Designing a minibinder against a dihydrofolate reductase

A glycine sits just past the end of a short helix on this target, a dihydrofolate reductase from Desulfobulbaceae. With no side chain, it leaves a stretch of backbone open to a binder, right beside a positively charged arginine. The complexes here are predicted structures, and every effect on binding is computed from them, not measured.

Target sequence: MEIILIAAMAANRVIGHNNTIPWDIPGEQTRFKEITMGHSLIMGRKTWESIGRPLPGRRNIVVTRNRDYRAPGAETVHSLDEALELCRSDRAARVFVIGGEQLYRLALPLAHTLILTVLDRSYPGDTSFPPFSEEEFQLKGSVEVAAVQPYTIQTWQRR

Starting binder, 65 residues: SPEEDRLEYAVFKLFQEIIRLGRATGNKEAEAQNEALREELGANPGMPDREILRKYRAVRDLALQ

Structure prediction before any mutation:
């Protein structure tokens, strides 16, 4: 099973501020949907609450320590390992960790692939994508996108 | 389709606005309606994005009162 972290971040690695996203990247959401469609999404409670509804066509799995938490239209689990085991038991070929900060930190040591959309400017924020080593991950692809807000799409693979 | 993608993006952006307004206003009635809507969306996974937008716009409008 391939474990993939997918994120959009500022040049300073900020991924959010007060449970919202401070930038606007038209077309990035379409690319996210195309990459993830038909697969499992693993997310923290705050990320679940920030997306407004279950993402269609994908298995929505919410990781929370609150055993009484209800996520209508999603499955609730209580650890990353439980989420991964749920996906393995279903013979999933790929799983996507989609945030937030703590879940990325927990998943990074287990990840096979990182798919990162990196903006060319910094933003203030209270959550960030964890730093990672080029000794552990190799950059496999980098595509610059000229837009109102320029960004680069990076694919990293575990060595 | 391109229109479906635009509607999905609009749903996401509107919900981001609702989160920001909830922080700014603390409107408990809007919070309760947002929670009720999330229950409805979970029970009705086939709801069209246009209908989702209409319902979330009503929550936003309530939060602005």
């Amino acid at each position: 099973m391939e474990i993939i972290l997918i994120a959009a971040m500022a040049a300073n690695r900020v991924i959010g501020h007060n449970n919202t996203i401070p930038w606007d990247i038209p077309g990035e959401q379409t690319r996210f949907k195309e990459i993830t469609m038909g697969h499992s999404l693993i997310m923290g409670r705050k990320t679940w609450e920030s997306i407004g509804r279950p993402l269609p066509g994908r298995r929505n799995i919410v990781v929370t320590r609150n055993r009484d938490y209800r996520a209508p239209g999603a499955e609730t689990v209580h650890s990353l390992d439980e989420a991964l085991e749920l996906c393995r038991s279903d013979r999933a070929a790929r799983v996507f960790v989609i945030g937030g900060e703590q879940l990325y930190r927990l998943a990074l040591p287990l990840a096979h692939t990182l798919i990162l959309t990196v903006l060319d400017r910094s933003y203030p924020g209270d959550t960030s994508f964890p730093p990672f080593s080029e000794e552990e991950f190799q950059l496999k692809g980098s595509v610059e996108v000229a837009a109102v807000q320029p960004y680069t799409i990076q694919t990293w693979q575990r060595r | 389709s391109p229109e479906e993608d635009r509607l999905e993006y609009a749903v996401f952006k509107l919900f981001q606005e609702i989160i920001r307004l909830g922080r700014a206003t603390g409107n408990k009635e809007a919070e309760a309606q947002n929670e009720a809507l999330r229950e409805e969306l979970g029970a009705n996974p086939g709801m069209p994005d246009r209908e989702i937008l209409r319902k979330y716009r009503a929550v936003r409008d309530l939060a602005l009162q």

The binder's first helix runs along the target from Lys33 to Asn18, while its second and third helices reach target Gly52 and Arg53. Each candidate is made from the best design so far and compared with it. Edited residues always belong to the binder, and edits carry forward only where stated.

1. Q: Val11 grazes target Arg53, Arg20 rests on target Thr20, and Arg23 lies against target Asn18, hydrogen bonding to its backbone. What do V11T, R20Q and R23H do? A: Expected affinity stays about the same. Gln20 still meets Thr20 and His23 keeps the backbone bond, while Thr11 has no lasting contact. Binder Glu8 and Leu41 lose some packing. Neither arginine seems essential.

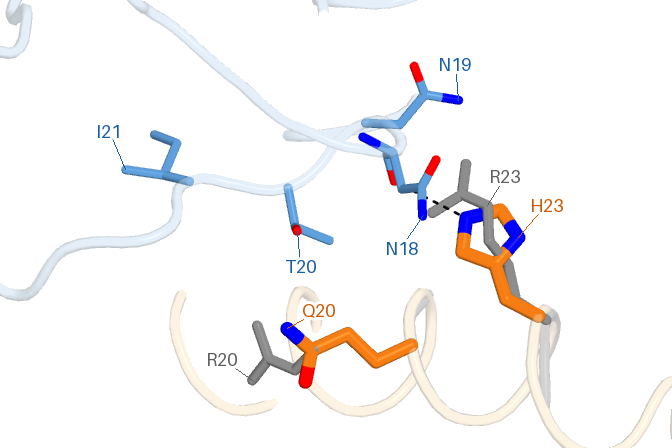
R23H and R20Q near target Asn18 and Thr20, with old side chains gray, new ones orange and target residues blue. Throughout, dashed lines are the polar contacts of just the one model drawn; the description keeps to bonds found in a majority of the models.

2. Q: Glu8 leans on target Lys33 and forms a salt bridge with it. How does E8D fare? A: No real change in affinity is expected. Asp8 gives up the packing but pairs with both Lys33 and target Arg53, so an acid of either length appears to serve.

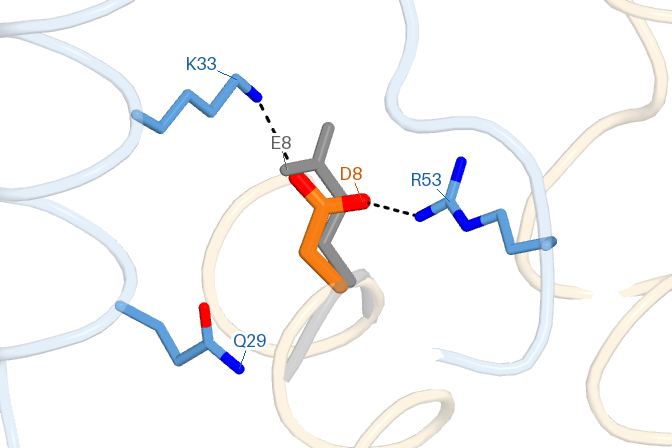
E8D with target Gln29, Lys33 and Arg53.

3. Q: Ile19 sits against target Thr20 and Ser50, and Glu39 pairs with target Arg70 while touching Pro72. What follows from I19S with E39Q? A: The pair is expected to reduce affinity. Ser19 only brushes target Glu49, Gln39 keeps Pro72 without the salt bridge, and binder Arg38 loses its bond to the backbone of target Trp48. Lost nonpolar contact or lost charge could be responsible.

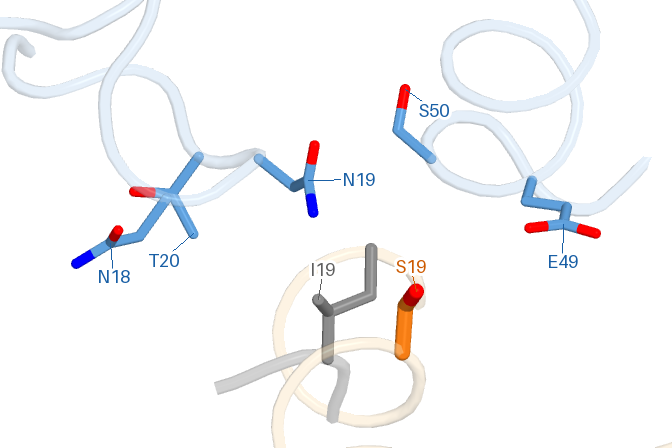
I19S with target Thr20, Glu49 and Ser50.

4. Q: Phe12 covers target Ile21 and Ile51. Gln16 touches target Thr20 and hydrogen bonds to the backbones of Ile21 and Ser50. What about F12V with Q16R? A: A large reduction in affinity is expected, and the binder cannot be placed reliably. Valine may be too short to reach the isoleucines, and arginine too long for the space between the two backbone segments.

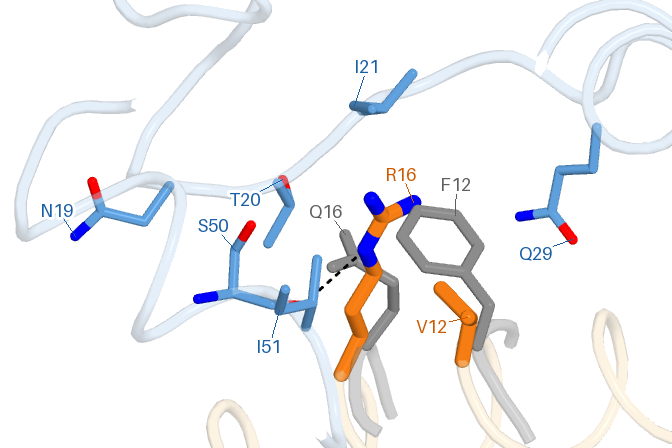
Q16R and F12V with target Thr20, Ile21, Ser50 and Ile51.

5. Q: Gln16 links the backbones of target Ile21 and Ser50, and Glu39 pairs with target Arg70. What happens with Q16E and E39D? A: These edits are expected to reduce affinity sharply, with no trustworthy complex predicted. Glutamate has glutamine's shape but lacks its hydrogen bond donor, a plausible problem next to backbone carbonyls, though the edit is not tested alone.

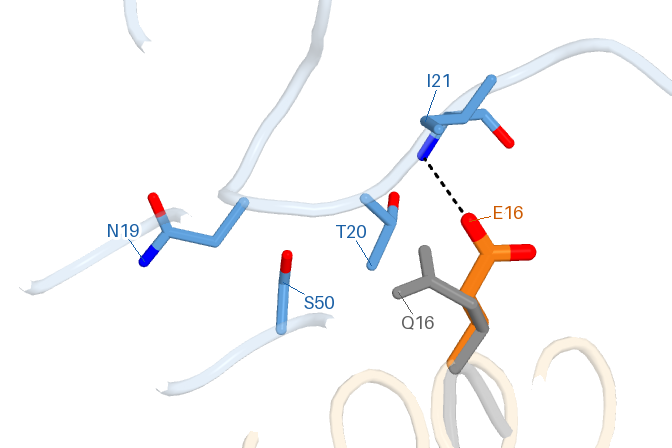
Q16E with target Thr20, Ile21 and Ser50.

6. Q: Arg38 hydrogen bonds to the backbones of target Trp48 and Glu49, and Tyr56 to that of target Gly52, which both residues touch. Where do R38N and Y56Q lead? A: Expected affinity falls steeply, and the binder's position becomes uncertain. Both replacements are smaller and may fail to reach this exposed backbone.

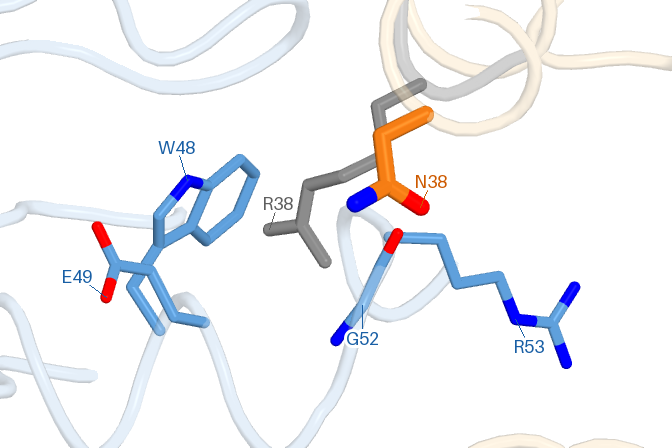
R38N with target Trp48, Glu49, Gly52 and Arg53.

7. Q: Glu8, in the first helix, forms its salt bridge with target Lys33. What is the effect of E8P? A: Proline is expected to reduce affinity greatly, and no dependable binding arrangement emerges. It removes the charge that aspartate preserves and, lacking a backbone NH, probably disturbs the helix as well.

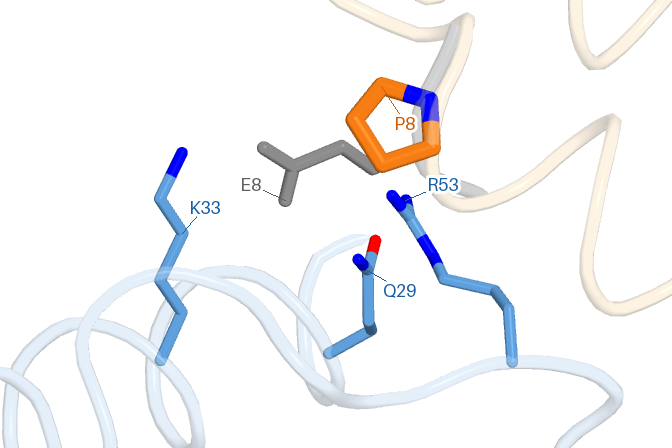
E8P laid onto the earlier design's pose, with target Gln29, Lys33 and Arg53.

8. Q: Val11 skims target Arg53, Asp49 forms a salt bridge with it, and Gln16 bonds to target Ile21 and Ser50. How do V11F, Q16I and D49I turn out? A: Much lower affinity is expected, without a credible model of the complex. Isoleucine side chains can supply neither the hydrogen bonds nor the salt bridge, so polar partners likely go unmet.

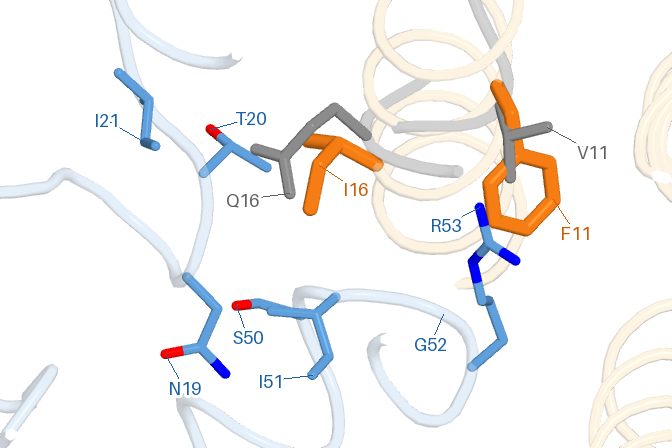
Q16I and V11F laid onto the earlier design's pose, with target Ile21, Ser50 and Arg53.

9. Q: Arg23 lies along target Asn18 and bonds to its backbone. What does R23Q do by itself? A: It is expected to enhance affinity greatly, and this candidate becomes the best design so far. Gln23 keeps the hydrogen bond and adds no contact, so the contacts do not explain the gain. A shorter, neutral side chain may make the bond at less cost, although histidine brings no gain in candidate 1's combination.

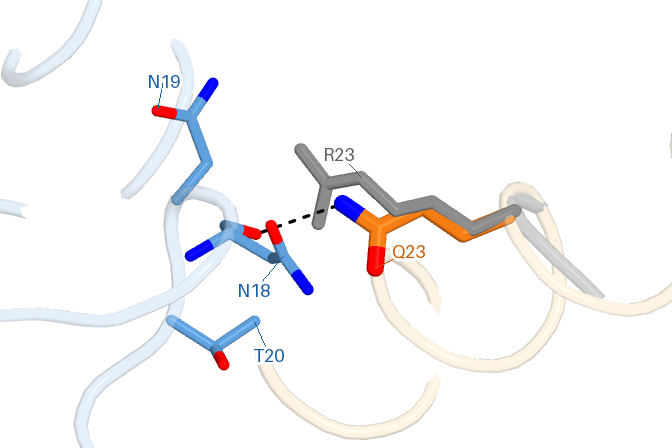
R23Q with target Asn18, Asn19 and Thr20.

10. Q: Lys13 just reaches target Asp24, Glu39 pairs with target Arg70, and Ala43 has no lasting target contact. What comes of K13R, E39D and A43E? A: Affinity is expected to hold roughly level. Arg13 settles against Asp24 and bonds to the backbone of target Trp23. Asp39 trades the salt bridge for contact with target Pro72, which Glu43 grazes. Gains and losses may cancel.

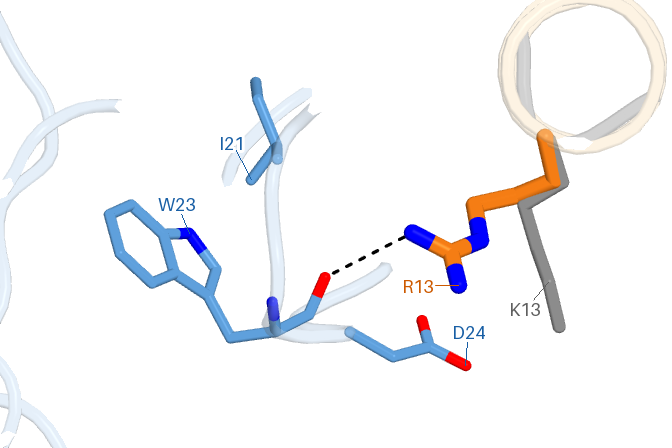
K13R with target Ile21, Trp23 and Asp24.

11. Q: Ile19 touches target Thr20 and Ser50, while Arg20 touches Thr20 and bonds to the backbone of target Ile21. How do I19Y and R20Y compare? A: The two tyrosines are expected to reduce affinity considerably. Tyr19 meets target Asn19, Glu49 and Ser50, and Tyr20 keeps Thr20. However, binder residues 16 and 20 both lose their bonds to Ile21, suggesting that the rings crowd Gln16 out of place.

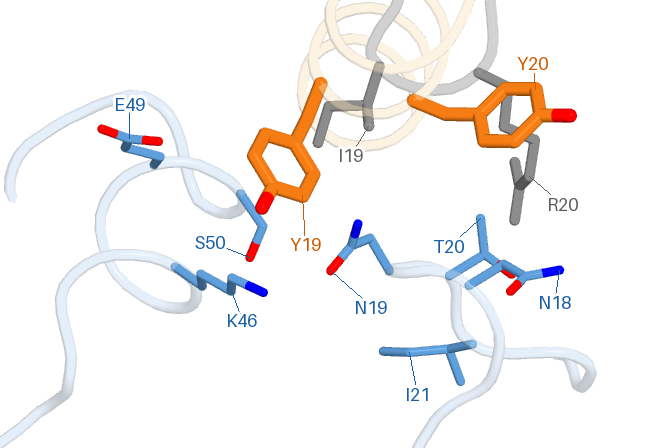
I19Y and R20Y with target Asn19, Thr20, Ile21, Glu49 and Ser50.

12. Q: Lys13 brushes target Asp24, Phe15 lies over target Ser50, Ile51 and Gly52, and Asn27 sits in a loop without steady target contact. What do K13R, F15H and N27S bring? A: Little difference in affinity is expected. Arg13 again bonds to target Trp23, and Ser27 stays clear. His15 bonds to the backbone of target Glu49 but leaves Ile51, which binder Phe12 now meets. The exchange looks roughly even.

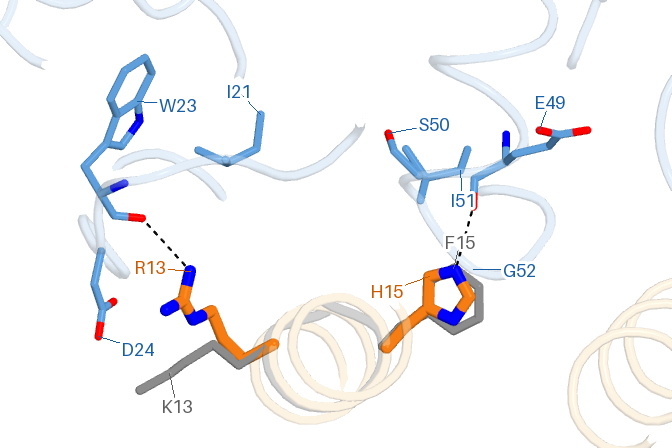
F15H and K13R with target Trp23, Asp24, Glu49, Ser50 and Gly52.

13. Q: Lys13 lightly touches target Asp24, Glu39 pairs with target Arg70, and Leu41 rests on target Arg53. What is the result of K13R, E39D and L41I? A: Together they are expected to enhance affinity, and all three enter the best design so far. Arg13 engages target Trp23 and Asp24, Asp39 meets target Pro72, and Ile41 stays on Arg53. Candidate 10 shares two of these edits, so either Ile41 or keeping Ala43 may make the difference.

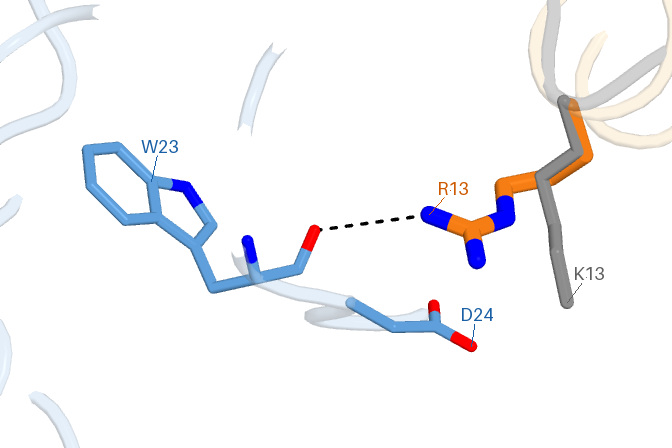
K13R with target Trp23 and Asp24.

14. Q: Arg6 and Glu40 have no lasting target contacts, and Gly42 skims target Pro54, Pro72 and Gly73. What about R6E, E40S and G42A? A: Here the expectation is reduced affinity. Glu6 and Ser40 stay clear, while Ala42 presses on both prolines and binder Asp39 loses Pro72. Binder Glu8 gains a salt bridge with target Arg58, but binder Asp5 nears the like charge of target Glu34. The added methyl may nudge the binder, though no edit is isolated.

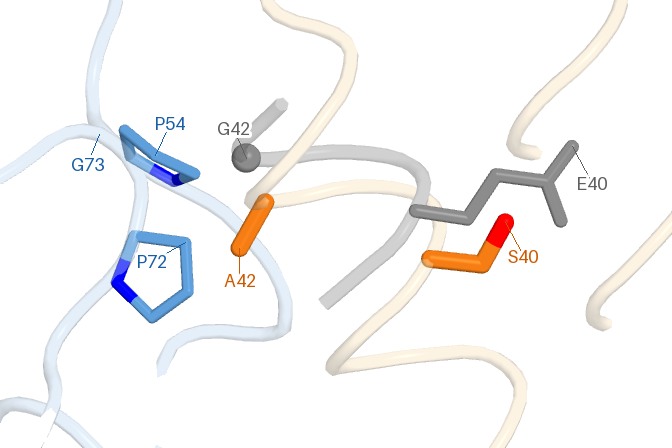
G42A and E40S with target Pro54, Pro72 and Gly73.

15. Q: Tyr56 touches target Gly52 and hydrogen bonds to its backbone. How does Y56F perform? A: Removing the hydroxyl is expected to reduce affinity. Phe56 hardly reaches Gly52, whose backbone probably now lacks a polar partner.

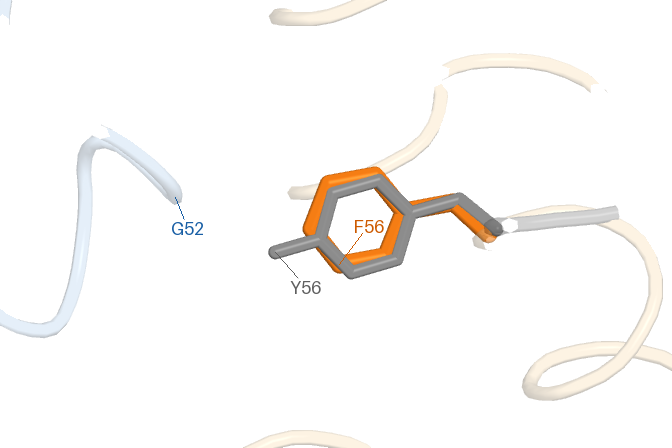
Y56F with target Gly52.

16. Q: Phe15 covers target Ser50, Ile51 and Gly52, and Arg38 lies against target Glu49 and Gly52. What happens with F15D and R38Y? A: Expected affinity drops a long way, and the modelled placement is unreliable. Losing a ring, adding an acid and removing a positive charge could each be costly near Glu49 and its neighboring carbonyls.

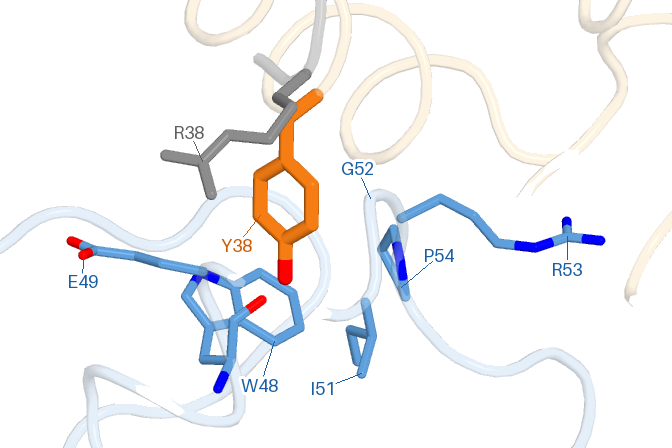
R38Y laid onto the earlier design's pose, with target Trp48, Glu49 and Gly52.

17. Q: Ala43 makes only glancing contact with target Pro72. What does A43V do? A: This edit is expected to reduce affinity substantially. The binder shifts, Val43 holds no steady contact, and binder Asp39 leaves Pro72. Since glutamate is tolerated here in candidate 10, valine's branching near the backbone, which helices disfavor, is a likelier cause than size.

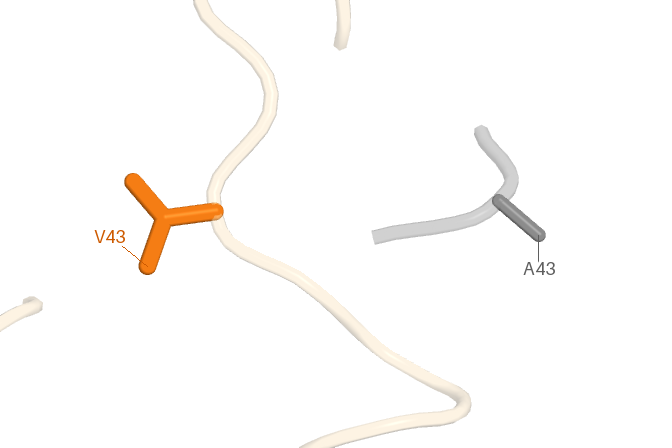
A43V, with the old binder laid onto the new pose and no target residue close enough to be drawn.

18. Q: Ile41 rests against target Arg53. How does I41T fare? A: A large loss of affinity is expected. Thr41 bonds to the backbone of target Gly52 but leaves Arg53, and binder Ile19 picks up target Asn19. Leucine and isoleucine both reach the arginine, so that nonpolar contact seems worth more than the new bond.

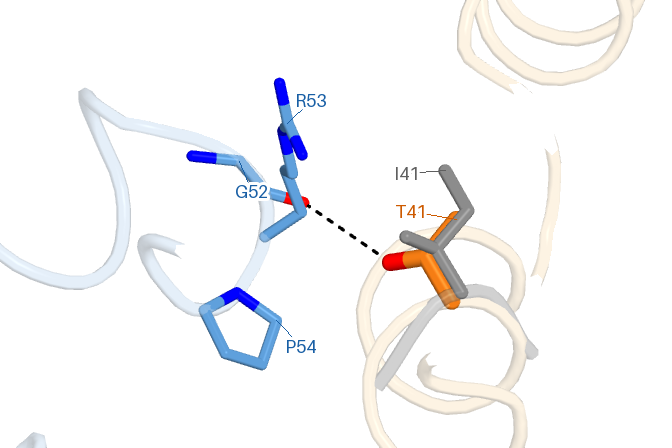
I41T with target Gly52, Arg53 and Pro54.

19. Q: Phe15 lies across target Ser50, Ile51 and Gly52, and Tyr56 bonds to the Gly52 backbone. What do F15H and Y56F do together? A: The combination is expected to enhance affinity, and both edits are kept. His15 retains the packing and bonds to the backbones of target Glu49 and Gly52, Phe56 only grazes Gly52, and binder Phe12 gains target Ile51. Y56F alone is unfavorable, so histidine makes the difference, apparently by taking over the Gly52 bond. With Tyr56 present in candidate 12, it does not form that bond.

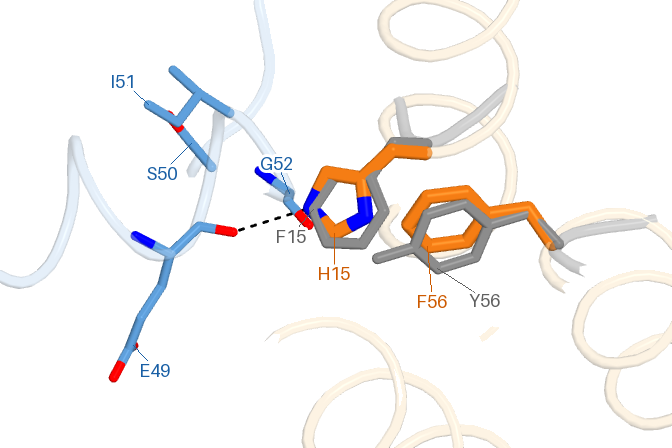
F15H and Y56F with target Glu49, Ser50, Ile51 and Gly52.

Candidate 19 is the best design overall, carrying K13R, F15H, R23Q, E39D, L41I and Y56F. Its interface is predicted with confidence, and its expected affinity is far above that of the starting binder.

Final binder: SPEEDRLEYAVFRLHQEIIRLGQATGNKEAEAQNEALRDEIGANPGMPDREILRKFRAVRDLALQ

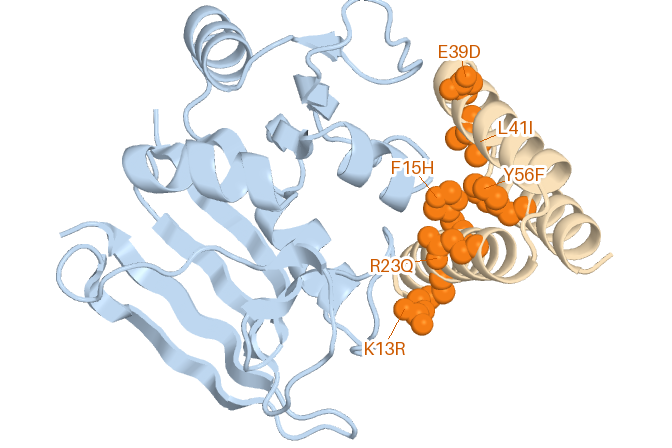
The final complex, with the target pale blue, the binder pale orange and side chains that differ from the start as orange spheres.

What does this target want? The predictions favor polar partners for its exposed backbone: binder Gln23 for target Asn18, Gln16 for Ile21 and Ser50, and Arg13 for Trp23. Target Gly52 appears to want a hydrogen bond, from Tyr56 or, better, from His15 alongside Phe56. Every candidate replacing Gln16 or Arg38 has much lower expected affinity, though always with other edits present.

The favored nonpolar contacts are binder Phe12 on target Ile21 and Ile51, Ile19 on Thr20, and isoleucine or leucine at position 41 on Arg53. Acids at binder positions 5 and 8 face target Lys33, and binder Asp49 faces target Arg53. The salt bridge to target Arg70 appears dispensable.

The predictions argue against proline at binder position 8, threonine at 41, valine at 43, paired tyrosines at 19 and 20 and, less certainly, alanine at 42. They favor keeping the existing backbone bonds and nonpolar packing over adding a contact that displaces them.